Scientist: What is the target, and where is its site?

Colleague: It is a DUF4806 domain-containing protein from aphids (Aphidinae). The site combines a loop near the N-terminus, a helix face and a later loop, and the binder is a nanobody. All structures and outcomes here are computed predictions, with no assay behind them.

Scientist: The target sequence is: MDNRSNSAFPQPKLPASLVDLLPINSNKTLYAVESLLQVEGCIKNKEELVKDFLLLKIGNRHNSLNSAVTAIFDLCFERSYASIFSYHGKTKKSFKALGIFQVMQDTLSGRVNSPQDTDTITKVIINILKHAKK

The starting nanobody, numbered sequentially rather than by an antibody scheme, is: QVQLVESGGGLVQAGDSLRLSCAASGRTFDLYQIGWFRQAPGKERERVASINWDDGDTDYADSVKGRFTISRDNAKRTLYLQMNTLKPEDTAVYYCAAATFSAKQYWGQGTQVTVSS

Here is the predicted structure of the unmutated complex.
Amino acid sequence: MDNRSNSAFPQPKLPASLVDLLPINSNKTLYAVESLLQVEGCIKNKEELVKDFLLLKIGNRHNSLNSAVTAIFDLCFERSYASIFSYHGKTKKSFKALGIFQVMQDTLSGRVNSPQDTDTITKVIINILKHAKK
Amino acid sequence: QVQLVESGGGLVQAGDSLRLSCAASGRTFDLYQIGWFRQAPGKERERVASINWDDGDTDYADSVKGRFTISRDNAKRTLYLQMNTLKPEDTAVYYCAAATFSAKQYWGQGTQVTVSS
């Protein structure tokens, strides 16, 4: 259970479902998603709720890791908004640091059999971010 | 990593004004919100005022509306709190705090403001 006295900034109101905020398309929506993922509320399962939603949506339709990563990215973010990130965040906001990215990785974990698969996830994300519209 | 350093606290009389400063350094690209918080002895920390890093929207606690003004200077990466018409009830340690887009929070070490009657 989250202790509201531990948070300095106002928490967003809880939606009926966290997944109703996806895909992320604004600074306000991004902060709402990330704040809700940080809340130690009644259960840790807010991350699991998003993961279960993503697993349901992609199903077994994607035969390659590249295709699965791309589909999960597009469920989580509008590409036009994603132009504010770079993966490592040297001169833009860091994508690697996002809680929702951890959830995306957890969702993909059943498709990861080697370190090369983890590298593939990273490379696909970098490519998507590089080509996101401003 | 964001570092925050407060300054400008001190001892003043009721009715006086005081201006606090907070210097931000490091990855300020990541910031979503920045603001001032205060904690009086024996009380819980409370939000005083905040400002959105990108669009400048402000929010104030009811207890300070009309008396305190938050502002920032983007070029200097500095946050300010102008505190007018100070009351003894404003006595507290004042903290600068920031939240990133990933909801990670950073805090300064605090500056004491004491308002004597």

With that as our reference, is Y32->K with D54->L favourable or unfavourable for binding?

Colleague: Strongly unfavourable, by prediction. In the reference, binder Y32 in CDR1 lies against target N27, K28 and Y31, while binder D54 in CDR2 hydrogen-bonds to target N27. The mutant cannot be placed reliably. Lysine may repel target K28, and leucine's side chain cannot hydrogen-bond, but their effects aren't separable.

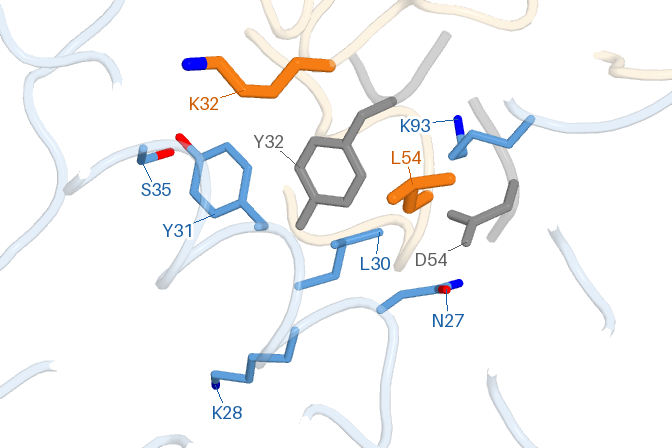
Binder Y32->K and D54->L near target N27, K28 and Y31, with old side chains gray, new ones orange and target residues blue. Throughout, dashed lines are the polar contacts of just the one model drawn; the description keeps to bonds found in a majority of the models.

Scientist: What would you expect F101->L to do to binding strength?

Colleague: Probably strengthen it, so this becomes the reference. At this CDR3 position, leucine keeps phenylalanine's contacts with target N27, L30 and K93. A smaller, more flexible hydrophobic group may fit better between the helix and the later loop.

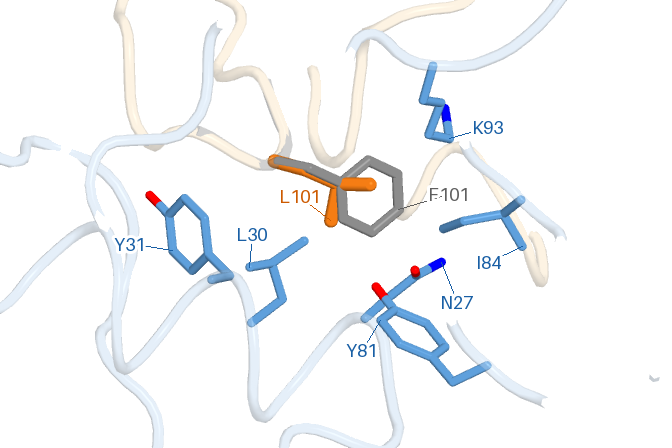
Binder F101->L among target N27, L30, Y31 and K93.

Scientist: How would F29->S with Y32->S change the interaction?

Colleague: It would weaken it, the predictions say. In CDR1, residue 29 keeps its backbone hydrogen bond to target K93 but stops leaning on K92. Residue 32 still meets target Y31 but loses N27. Binder R27 gains a hydrogen bond to the target's K92 backbone, apparently too little compensation.

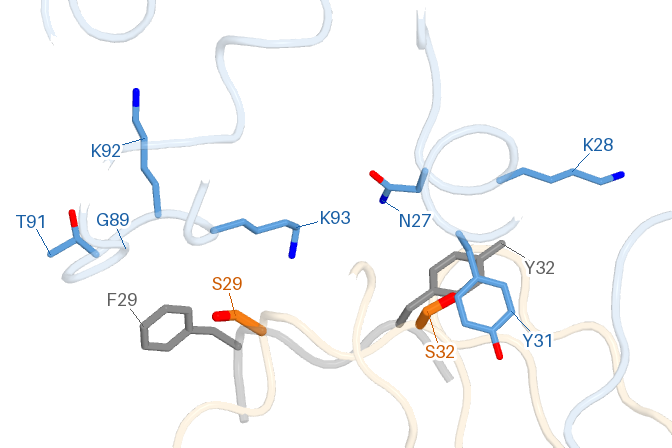
Binder F29->S and Y32->S near target N27, Y31, K92 and K93.

Scientist: What does I34->H with Q105->Y do to the strength of the complex?

Colleague: Greatly weakens it, as modelled. Binder I34 in CDR1 only grazes target F9, and binder Q105 in CDR3 hydrogen-bonds to the target's N6 backbone. No dependable arrangement emerges for the mutant. Position 34 usually faces a nanobody's core, where polar histidine could disturb the fold, though the tyrosine may also contribute.

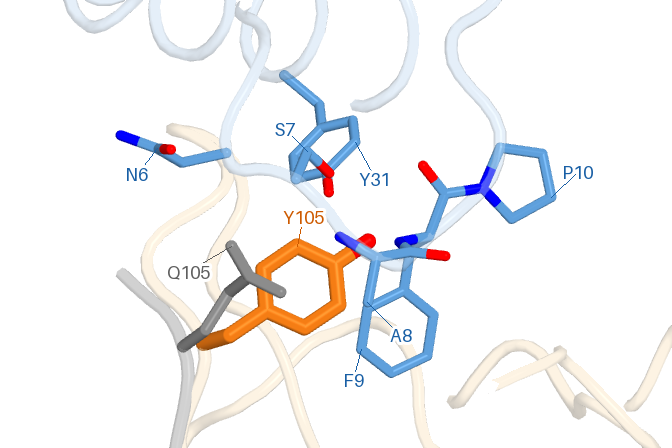
Binder Q105->Y, laid onto the earlier design's pose, near target N6, A8 and F9.

Scientist: Is binding impaired by I34->M with A103->G?

Colleague: Yes, predicted binding is severely impaired. Binder I34 has just that glancing contact, but A103 in CDR3 sits against target Y31, E34 and S35. The mutant's placement is uncertain. Glycine removes a methyl group and may loosen the loop, while methionine may disturb the core.

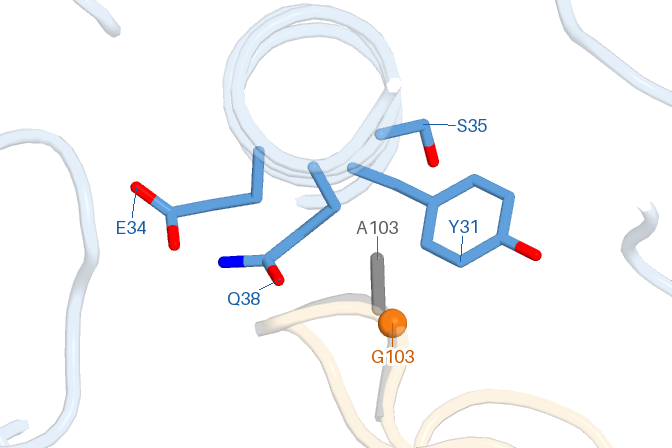
Binder A103->G beside target Y31, E34, S35 and Q38.

Scientist: Is F29->E with Y32->D favourable or unfavourable?

Colleague: Unfavourable, as computed. Binder E29 keeps the backbone bond to target K93 but loses contact with K92, and binder D32 loses target N27 and scarcely reaches Y31. Binder L31 gains a backbone hydrogen bond to target K93, and binder D54 trades its bond to target N27 for a salt bridge with K93. Short, charged aspartate seems a poor substitute for a ring against the helix.

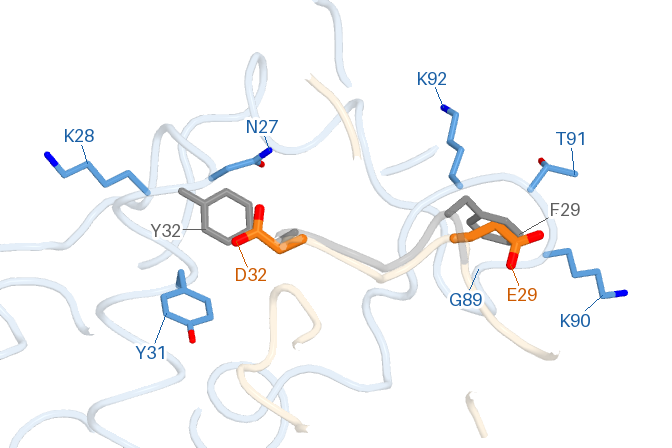
Binder F29->E and Y32->D near target N27, Y31 and K92.

Scientist: What would you expect from G35->E with T100->I?

Colleague: Probably much weaker binding. Binder G35 in CDR1 only brushes target F9, as binder T100 in CDR3 does target Y31. The mutant has no trustworthy pose, and such light contacts don't explain why. There may be no room for glutamate where glycine sits.

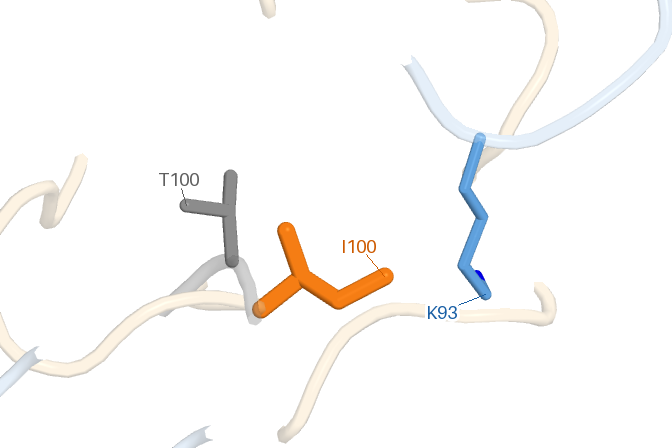
Binder T100->I, laid onto the earlier design's pose, with target K93.

Scientist: How would F29->A change the interaction?

Colleague: It would be expected to strengthen it, and it joins the reference. Alanine gives up the contact with target K92 but retains the backbone bond to K93, which needs no ring. Binder Q33 and R47 gain hydrogen bonds to the backbones of target P10 and A8, respectively. Since this ring is dispensable, the earlier losses at 29 and 32 together may owe more to removing binder Y32.

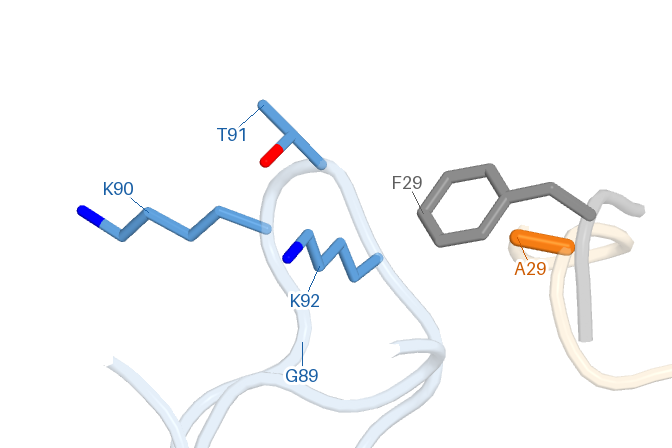
Binder F29->A beside target G89, K90, T91 and K92.

Scientist: What does Q105->L do to the strength of the complex?

Colleague: Weakens it sharply, in the prediction. Binder Q105 now makes only faint contact with target F9. Leucine instead rests on target Y31, E34 and Q38, with the nanobody sitting differently. Those contacts belong to another arrangement, so they don't simply add to the existing interface.

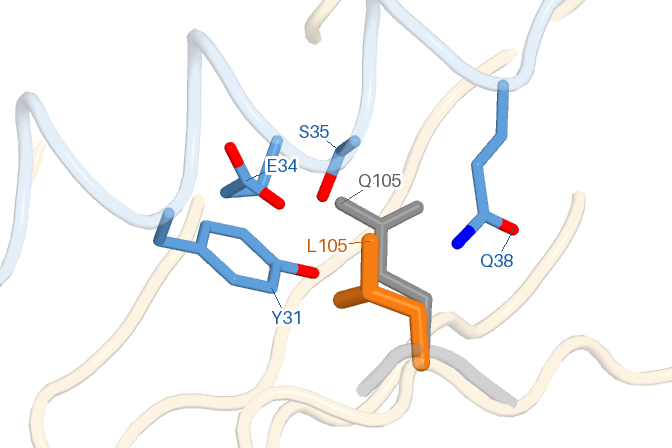
Binder Q105->L, with the old binder laid onto the new pose, near target Y31, E34 and Q38.

Scientist: Is binding impaired by Y32->G with A99->P?

Colleague: Yes, heavily, as modelled. Binder Y32 covers target N27 and Y31, and binder A99 in CDR3 nestles against target F9 and Y31. The mutant finds no convincing placement. Glycine strips away the ring and proline constrains the backbone, so either could be responsible.

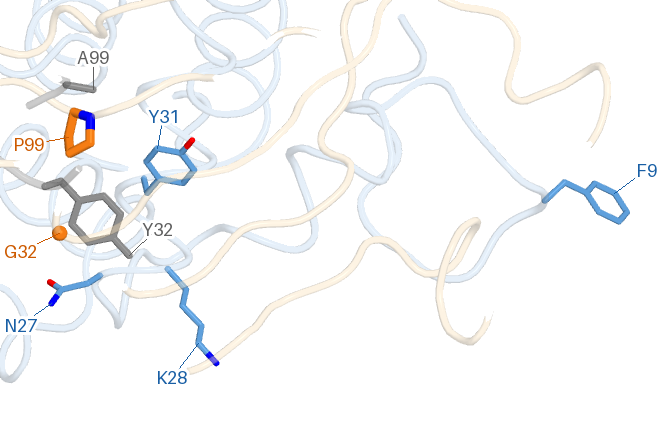
Binder A99->P and Y32->G near target F9, N27 and Y31.

Scientist: Is A99->L favourable or unfavourable?

Colleague: Predicted to be unfavourable. Leucine still touches target F9 and Y31, and binder R27 gains contact with target G89. However, binder Q33 and R47 lose their bonds to the target backbone, and binder D59 leaves target P10. Leucine's shape may nudge the target's N-terminal loop out of place.

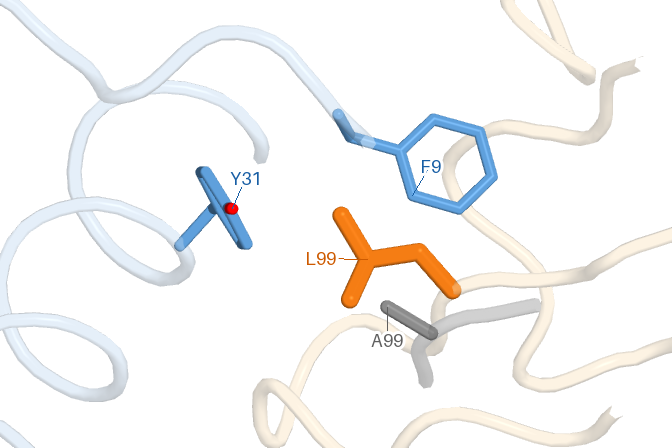
Binder A99->L beside target F9 and Y31.

Scientist: What would you expect D55->E with A99->V to do?

Colleague: Probably strengthen binding, and both are carried forward. In CDR2, D55 has no consistent partner, whereas the longer glutamate hydrogen-bonds to target N27. Valine keeps alanine's contacts with target F9 and Y31. Binder Y32 and W107 pick up target K28 and R4, respectively, and binder D54 forms a salt bridge with target K93, although binder Q33 and D59 lose target P10. Neither mutation can be credited alone.

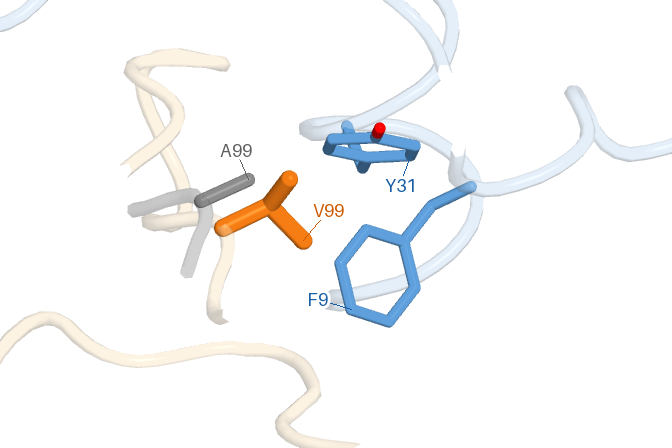
Binder A99->V beside target F9 and Y31.

Scientist: How would L31->D change the interaction?

Colleague: It would greatly weaken it, by prediction. Binder L31 in CDR1 only skims target K93, and aspartate makes no lasting contact. Meanwhile, binder Y32, E55 and W107 lose target K28, N27 and R4, respectively. The effect looks indirect: leucine may help hold CDR1 in shape.

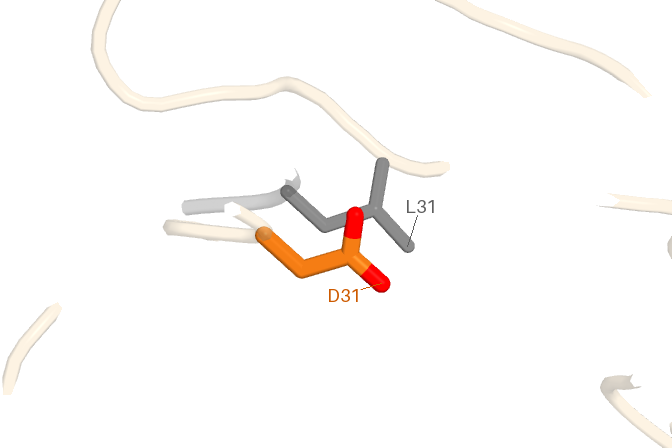
Binder L31->D, with no target residue close enough to draw.

Scientist: What does Q33->Y with V99->Q do to the complex?

Colleague: Weakens it a great deal, as computed. In CDR1, tyrosine extends residue 33's contact from target F9 to P10 and Y31 too. Binder Q99 keeps valine's partners and adds a hydrogen bond to target Y31, and binder F37 reaches target S7. But binder Y32 leaves target K28, and binder E55 and S102 lose hydrogen bonds to target N27 and Q38. The added bulk may push the helix away.

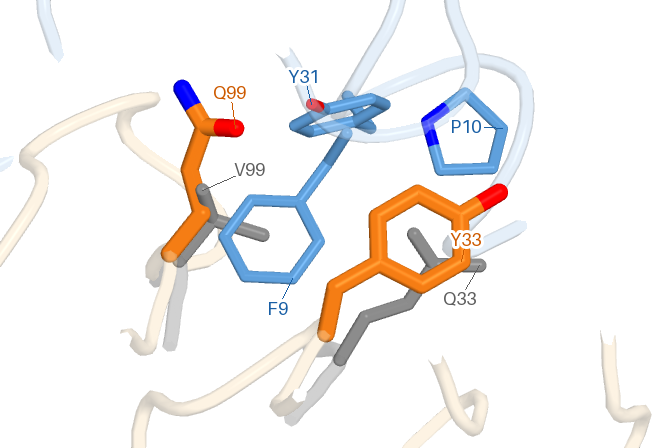
Binder V99->Q and Q33->Y near target F9, P10 and Y31.

Scientist: Is binding impaired by V99->Q with A103->L?

Colleague: Not at all; predicted binding is enhanced, and both enter the reference. Residue 99 stays against target F9 and swaps packing on Y31 for a hydrogen bond. Residue 103 keeps target Y31 and E34 and reaches Q38 instead of S35. Binder Q33 also bonds to target Y31, and binder L31's backbone to target K93. Binder R27 exchanges its bonds to the target backbone for contact with K90, and binder Y32 loses target K28. This mutant and the previous one share Q99, so the difference lies at 33, 103 or both.

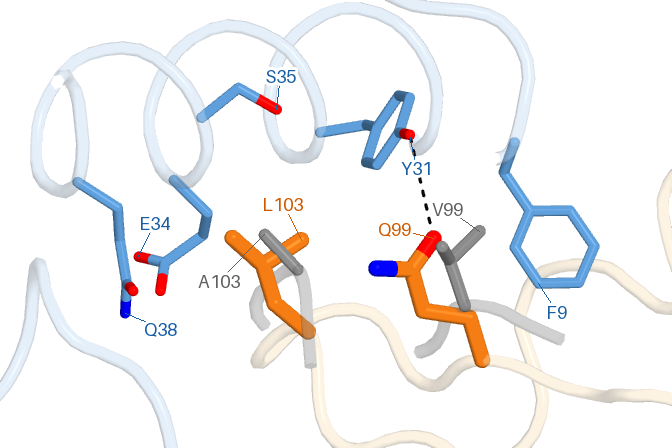
Binder A103->L and V99->Q near target F9, Y31, E34 and Q38.

Scientist: Which design is best overall?

Colleague: That one, with a confidently modelled interface and far better predicted binding than the start. It carries F29->A, D55->E, A99->Q, F101->L and A103->L.

Its sequence is: QVQLVESGGGLVQAGDSLRLSCAASGRTADLYQIGWFRQAPGKERERVASINWDEGDTDYADSVKGRFTISRDNAKRTLYLQMNTLKPEDTAVYYCAAQTLSLKQYWGQGTQVTVSS

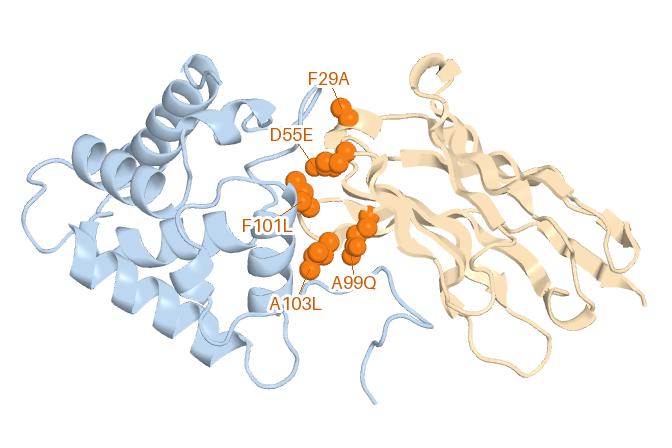
The whole final complex, with the target pale blue, the binder pale orange and side chains that differ from the start as orange spheres.

Scientist: So what does this target want from a binder?

Colleague: The predictions favour enclosing target F9 with binder Q33, F37, R47, S50, A97 and Q99. Along the helix, they favour the binder's aromatic Y32, leucines at 101 and 103, and glutamines at 33 and 99 that hydrogen-bond to target Y31. Acidic binder D54 and E55 pair with target K93 and N27, though support for E55, Q99 and L103 comes only from paired mutations. Binder position 29 bonds through its backbone, and alanine suffices.

They disfavour aspartate at binder 31 and leucine at 99 or 105. Less certainly, since these come in pairs, they argue against replacing Y32, enlarging 33, altering 34 or 35, and putting proline or glycine into CDR3.